Biochemist: A phenylalanine stands out as the only aromatic residue at this site, where a strand runs beside a helix. The target is an Nmd3 N-terminal domain-containing protein from Archaeoglobus, possibly just one domain of it, and the binder is a nanobody, numbered sequentially.

Target: MKANSVKHPAIIQLRGEVGDRVEEVLKIVEKTCSDFEVENDDGVNIYVSDVNEARKVISKIKRVARVSVKMSTKYAGLRRGRVRTLFVYCVRFGYDN

Starting nanobody: QVQLQESGGGLVQAGGSLRLSCAASGNISSMPFMGWYRQAPGKEREFVASITYYGLTQYADSVKGRFTISRDNAKNTVYLQMNSLKPEDTAVYYCAVGLIWSRGGPNPPSYWGQGTQVTVSS

In silico complex, binder last:
């Protein structure tokens, strides 16, 4: 029984000096994820239906770019008595530190 | 408020080519994709192709290899080059603009054009 009923429980946030890398990341997402949504709301947000697929995307990004990754969780409310939790991966492009 | 103006439809023989254009005006700079859908008589509207502001494209399997979507961000215009046309491609083609890009096109586009008829004769 999963405790999380969110359709897209993983969010990959592209932040920092992303520049032209957005297209490269979106190609990785398209190849890796079975179901995703992308929006640009003060930065690129990529919603992914499978947390393991999101982690694979992040791993592939690390092979082609210097990034830092910070994971957190965000409460997304209740739906039909179940807690909705988002796993947020902030991927910051640019300098090593 | 966004307005979409399609052009380039018409009658063409099988094996021929057409190029559709869709010019967008209004406040579209926040929208991450533009695309094309089509609807044949008696069928549901179906996704054809989409392109993001960043140039990433998606195509329906039925048109892959034959159709090419492109966009001119300076003119807010999207193009659909349709080659090797088949009678099955006969439909009204709709330009669409949306905020969310996903596999197989957006959940409902925010704006639609009026449509342009493409008829492919055998």
């Amino acid at each position: 029984m999963k405790a999380n009923s969110v359709k897209h429980p993983a969010i990959i946030q592209l932040r920092g000096e992303v520049g032209d890398r957005v297209e490269e990341v979106l190609k990785i997402v398209e190849k890796t994820c079975s179901d995703f949504e992308v929006e640009n709301d003060d930065g690129v947000n990529i919603y992914v239906s499978d947390v393991n697929e999101a982690r694979k995307v992040i791993s592939k990004i690390k092979r082609v770019a210097r990034v830092s990754v910070k994971m957190s969780t965000k409460y997304a409310g209740l739906r039909r008595g179940r807690v909705r939790t988002l796993f947020v991966y902030c991927v910051r492009f640019g300098y090593d530190n | 408020q966004v307005q979409l103006q399609e052009s380039g439809g018409g009658l063409v023989q099988a094996g021929g080519s057409l190029r559709l254009s869709c010019a967008a005006s209004g406040n579209i700079s926040s929208m991450p994709f533009m695309g094309w859908y089509r609807q044949a008589p008696g069928k549901e509207r179906e996704f054809v192709a989409s392109i993001t502001y960043y140039g990433l494209t998606q195509y329906a399997d039925s048109v892959k290899g034959r159709f090419t979507i492109s966009r001119d961000n300076a003119k807010n215009t999207v193009y659909l080059q349709m080659n090797s046309l088949k009678p099955e491609d006969t439909a009204v083609y709709y330009c669409a603009v949306g905020l969310i890009w996903s596999r197989g096109g957006p959940n409902p586009p925010s704006y639609w054009g009026q449509g342009t008829q493409v008829t492919v004769s055998s």

Structural biologist: All structures and binding outcomes here are computed, and none rests on experiment. Each trial is compared with the template, the best design so far.

Biochemist: What do the nanobody's CDR3 substitutions W101Y and R103L do?

Structural biologist: The starting design has no reliable pose, so neither old residue has known contacts. Computed binding goes down. The variant also lacks a trustworthy pose, leaving the cause unclear.

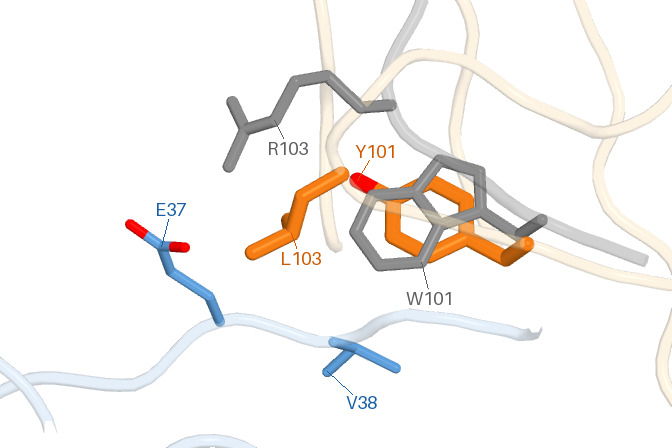
W101Y and R103L near target E37 and V38, with the old binder laid onto the new pose, old side chains gray, new ones orange and target residues blue. The close-ups each come from a single predicted structure, whose polar contacts are dashed; the text goes by what most predictions agree on, which may be fewer bonds.

Biochemist: And Y54N with L56N, in CDR2?

Structural biologist: Again the old contacts are unknown. The pair is predicted to impair binding, and no dependable pose emerges to explain why.

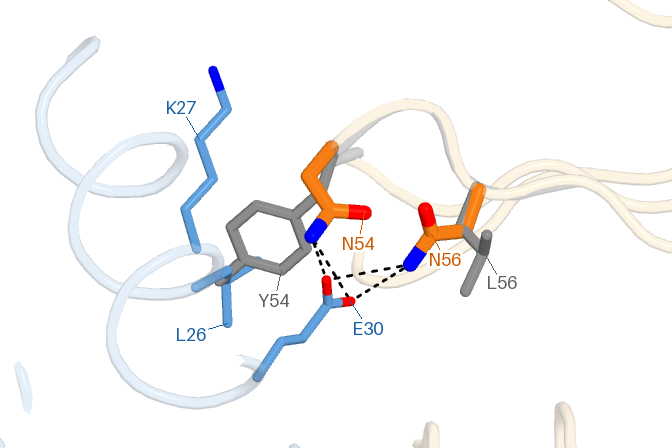
Y54N and L56N near target L26, K27 and E30, with the old binder laid onto the new pose.

Biochemist: What about W101F with S102D, in CDR3?

Structural biologist: These too have no assignable partners. The change is predicted to be damaging, and the placement stays too uncertain to interpret.

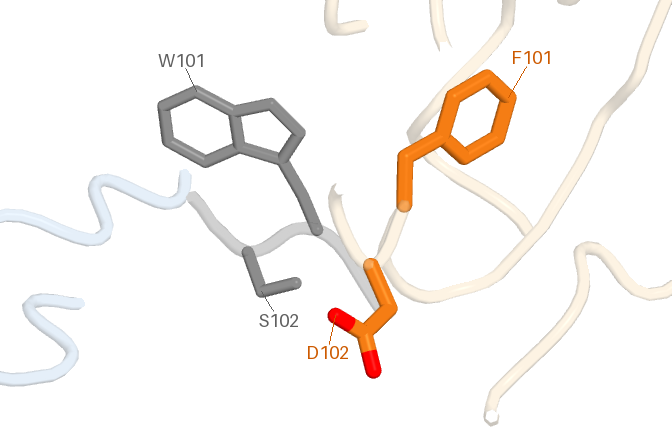
W101F and S102D, with the old binder laid onto the new pose and no target residue close enough to draw.

Biochemist: How does Y54W fare?

Structural biologist: The tyrosine has no established contacts. Tryptophan is predicted to improve binding, and this becomes the template. A credible pose appears, with W54 against target V22, L26, N40 and V44. The larger ring probably anchors the nanobody on this mostly hydrophobic patch.

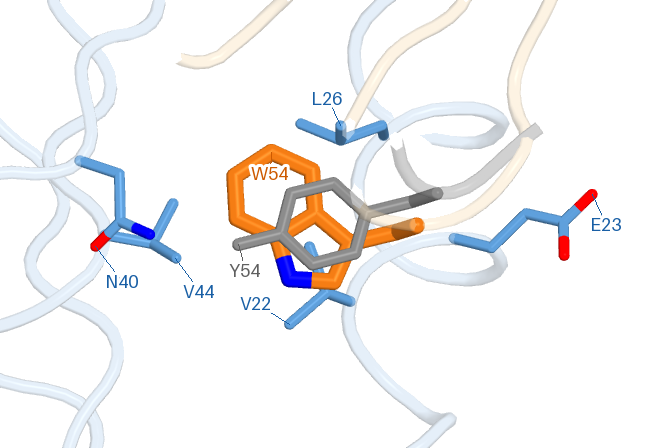
Y54W with target V22, E23, L26, N40 and V44.

Biochemist: Next, L56S in CDR2 with G104S in CDR3?

Structural biologist: L56 rests on target L26 and K27, while G104 has no consistent partner. Computed binding goes up, and both are kept. S56 hydrogen-bonds to target E30, and S104 grazes D35. W54 leaves V22, N40 and V44, while the nanobody's Y53 takes over V22, P32 meets V38, and the S30 backbone bonds to N40. A hydroxyl suits the glutamate, but either substitution could drive this rearrangement.

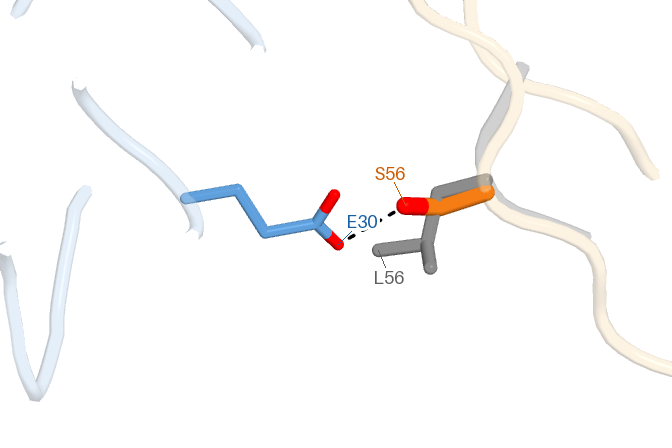
L56S beside target E30, with the old binder laid onto the new pose.

Biochemist: What happens with L99W in CDR3?

Structural biologist: L99 makes a backbone-to-backbone hydrogen bond with target N40. Tryptophan is predicted to be tolerated, with no gain, so the template stays. The bond persists, the ring lies against N40, and the nanobody's S102 bonds to target E37. The main chain seems to matter more here than the side chain.

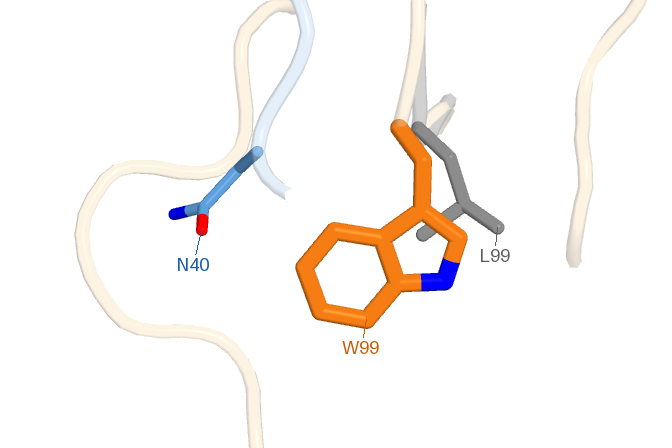
L99W beside target N40.

Biochemist: And R103N?

Structural biologist: R103 hydrogen-bonds to the target backbone at E30, C33 and S34, and both lies against F36 and pairs with its backbone. Asparagine is predicted to be advantageous and joins the template. It gives up E30 and C33, keeps the other contacts, adds a further bond to the F36 backbone and touches D35. A short amide plausibly fits this strand edge with less flexibility to lose.

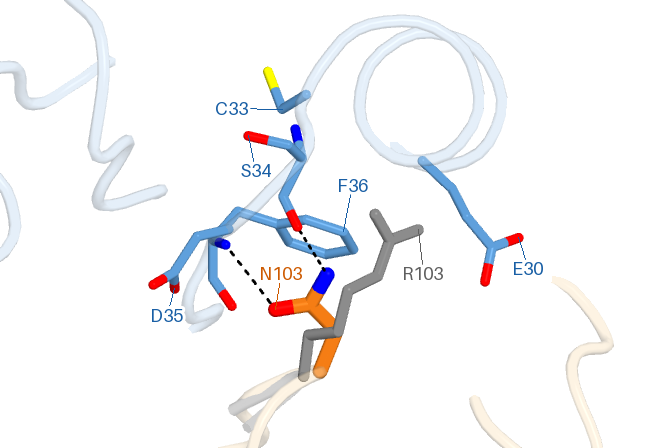
R103N with target E30, C33, S34, D35 and F36.

Biochemist: Suppose W54Y and N103R restore the original residues together?

Structural biologist: W54 now contacts target L26, K27, E30, F36 and V38 and hydrogen-bonds to E30, while N103 holds S34 through F36. Computed binding goes down sharply, and the pose becomes unreliable. Since an earlier template holds a pose with R103, losing the tryptophan is the likelier cause.

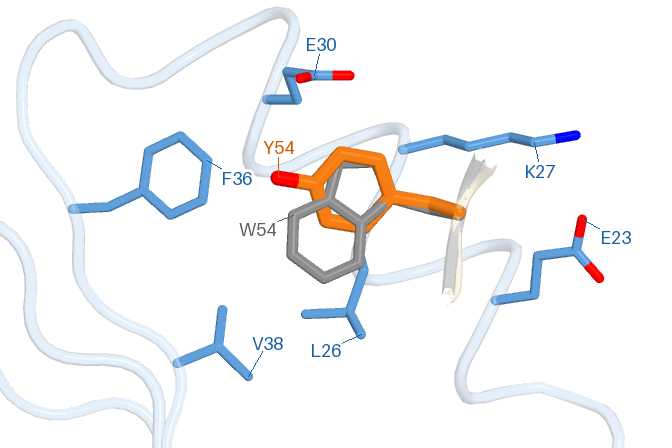
W54Y near target E23, L26, K27, E30, F36 and V38, with the variant laid onto the earlier design's pose.

Biochemist: What of S29Y in CDR1 with Y53L in CDR2?

Structural biologist: S29 only brushes target N40, and Y53 sits on V22 and E23. Computed binding is about level, so neither is adopted. Y29 skims G19 and V22, L53 covers V22 and L26, and the nanobody's P32 reaches E39. Leucine may simply trade one adequate helix contact for another.

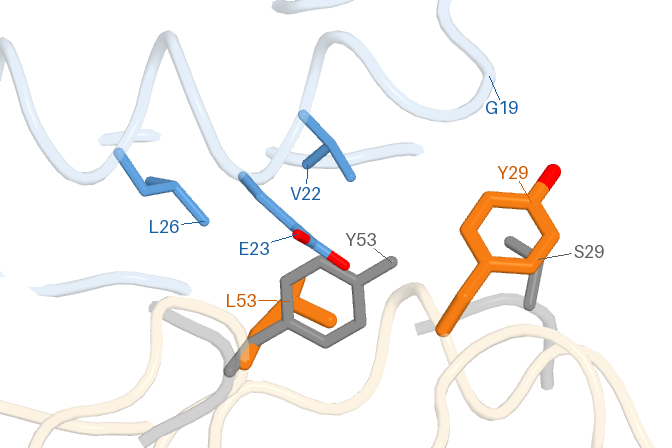
Y53L and S29Y with target G19, V22, E23 and L26.

Biochemist: Then S102N with N103Q?

Structural biologist: S102 lies against target E37, and N103 bonds to the backbone of S34 and F36. Together they are predicted to impair binding. N102 hydrogen-bonds to E37, and Q103 retains the packing and backbone pairing with F36 but loses S34 and D35. The longer amide may overshoot, though position 102 could share the blame.

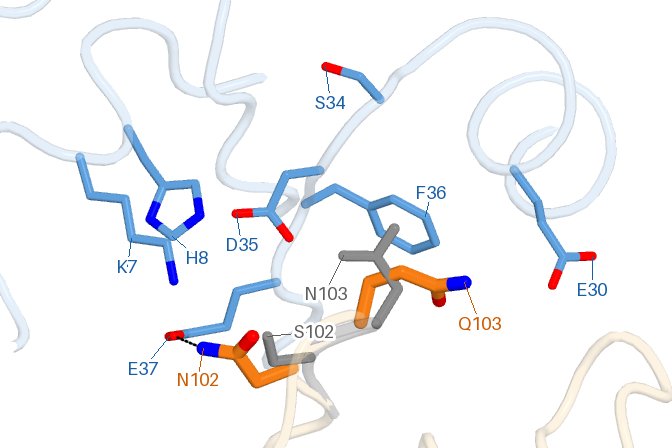
N103Q and S102N with target K7, E30 and S34 through E37.

Biochemist: How about P32R in CDR1 with S104G?

Structural biologist: P32 sits on target V38, and S104 lightly touches K7 and D35. This is predicted to be severely damaging, leaving no credible pose. Arginine may be too bulky and polar against the valine, or glycine may loosen CDR3; the trial cannot separate them.

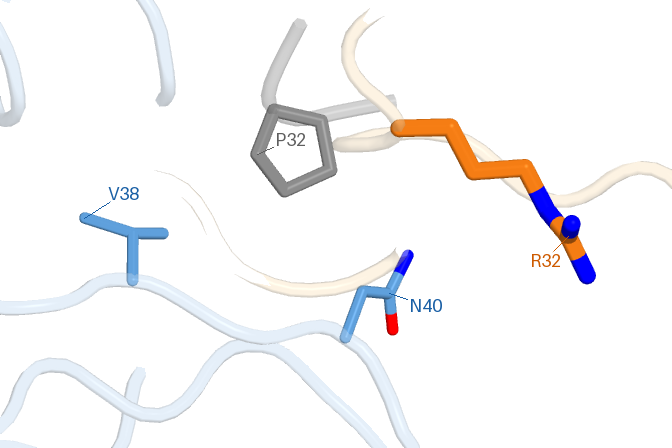
P32R with target V38 and N40.

Biochemist: And P32A with S56T?

Structural biologist: P32 covers target V38, and S56 bonds to E30. Computed binding hardly moves, and the template stands. T56 preserves the bond, probably because it retains a hydroxyl, while A32 only just reaches V38. The nanobody's Y53 shifts from E23 to L26, W54 exchanges F36 for E23, and I100 lets go of E39.

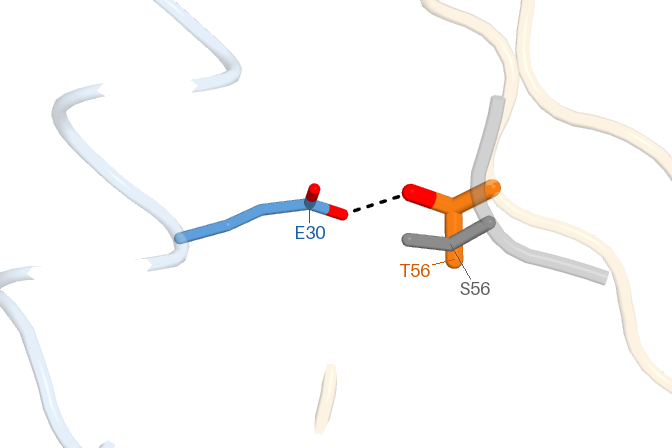
S56T beside target E30.

Biochemist: What comes of S30T in CDR1 with G105E in CDR3?

Structural biologist: S30 bonds through its backbone to target N40, and G105 has no stable contact. The pair is predicted to improve binding and is carried forward. T30 keeps the bond and adds packing on V44, E105 forms a salt bridge with target K7, and the nanobody's S104 now hydrogen-bonds to K7 and D35. The added methyl and the charge pairing could both contribute.

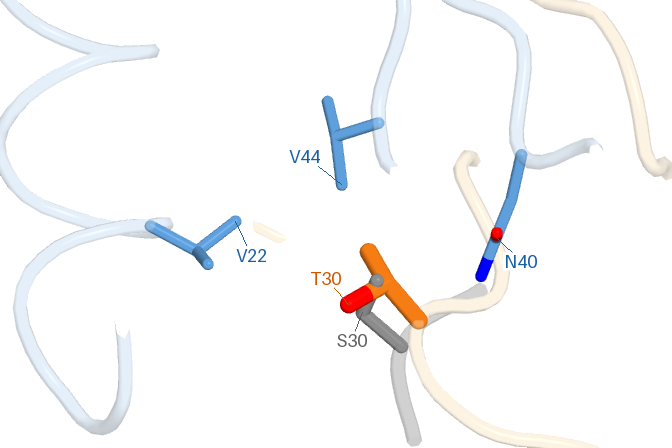
S30T with target V22, N40 and V44.

Biochemist: What does Y53S do?

Structural biologist: Y53 leans on target V22 and E23. Serine is predicted to be tolerated, but is not retained. It makes only glancing contact with E23 and L26. Elsewhere, the nanobody's S29 meets N40 and N73 bonds to E23, while T30 loses V44 and L99 its bond to N40. The ring appears dispensable, perhaps because the gains offset the losses.

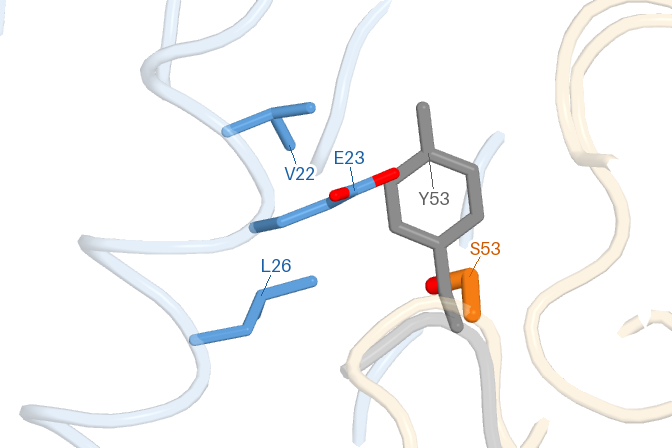
Y53S with target V22, E23 and L26.

Biochemist: And Y53K?

Structural biologist: From the same tyrosine on target V22 and E23, computed binding goes down steeply. K53 scarcely reaches E23 and forms no salt bridge, T30 loses V44, and S104 loses its bond to K7. Because serine is tolerated, the missing ring seems an insufficient explanation; an unpaired charge beside hydrophobic residues may be the cost.

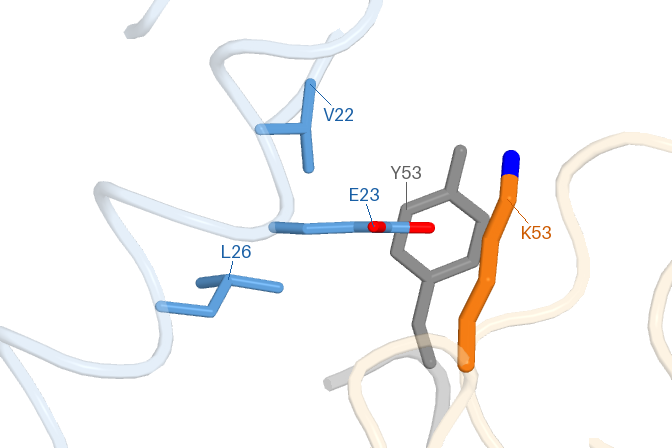
Y53K with target V22, E23 and L26.

Biochemist: What about S102V?

Structural biologist: S102 rests against target E37. Valine is predicted to impair binding greatly. It still touches E37, but the bond from the nanobody's S104 to target K7 disappears. A branched side chain might disturb the loop, although the contacts hardly account for so large a drop.

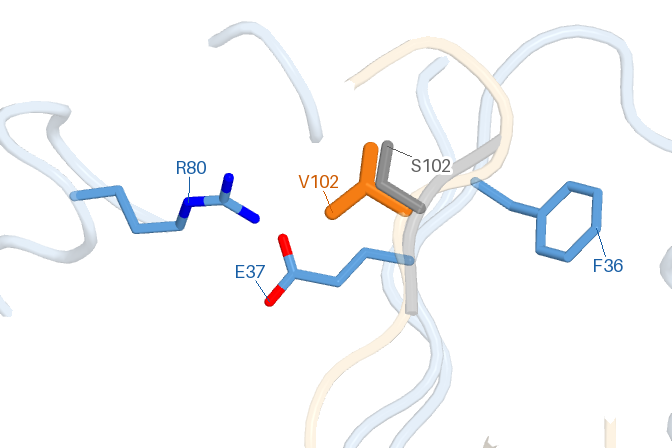
S102V with target F36, E37 and R80.

Biochemist: And T30Y with S102M?

Structural biologist: T30 bonds to target N40 and touches V44, while S102 adjoins E37. The combination is predicted to be very damaging. Y30 keeps its backbone bond and spreads over V38, N40 and V44, and M102 stays on E37, yet S104 again loses K7. The resemblance to S102V points to position 102, without clearing the tyrosine.

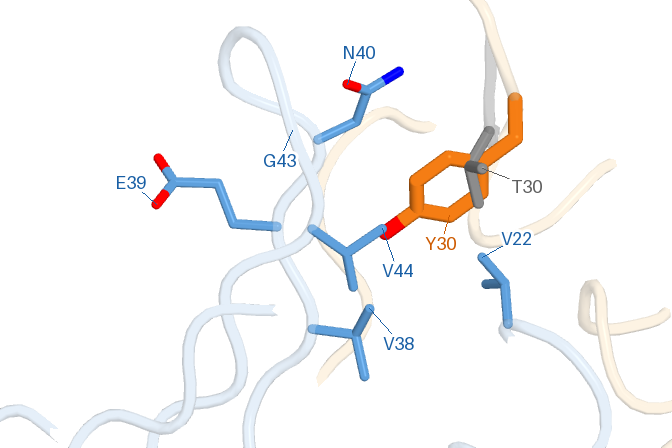
T30Y with target V22, V38, E39, N40, G43 and V44.

Biochemist: Which design comes out best overall?

Structural biologist: The one carrying S30T, Y54W, L56S, R103N, G104S and G105E. It has a confidently modelled interface and far better predicted binding than the start.

Final nanobody: QVQLQESGGGLVQAGGSLRLSCAASGNISTMPFMGWYRQAPGKEREFVASITYWGSTQYADSVKGRFTISRDNAKNTVYLQMNSLKPEDTAVYYCAVGLIWSNSEPNPPSYWGQGTQVTVSS

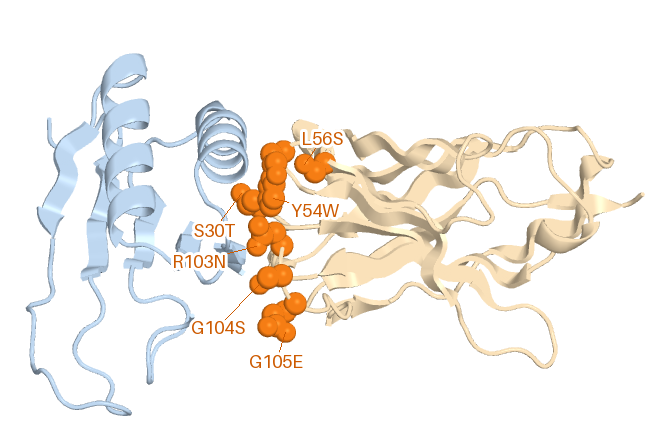
The final complex, with the target pale blue, the binder pale orange and side chains that differ from the start as orange spheres.

Biochemist: So what does this target want from a binder?

Structural biologist: The predictions favor tryptophan at nanobody position 54, covering target L26, F36 and V38 and bonding to E30, with a small hydroxyl residue at 56 also engaging E30. CDR3 follows the target's strand, with backbone bonds from L99 to N40, W101 to V38 and N103 to F36, while I100 lies on E37 and E39. Serine is preferred at 102 and asparagine at 103. Serine at 104 and glutamate at 105 suit target K7, and threonine at 30 suits N40 and V44, though each arrives alongside another substitution.

Positions 29 and 99 look permissive, and 53 accepts serine or leucine. The predictions argue against lysine at 53, smaller residues at 54 and larger ones at 102, and less certainly against arginine at 32.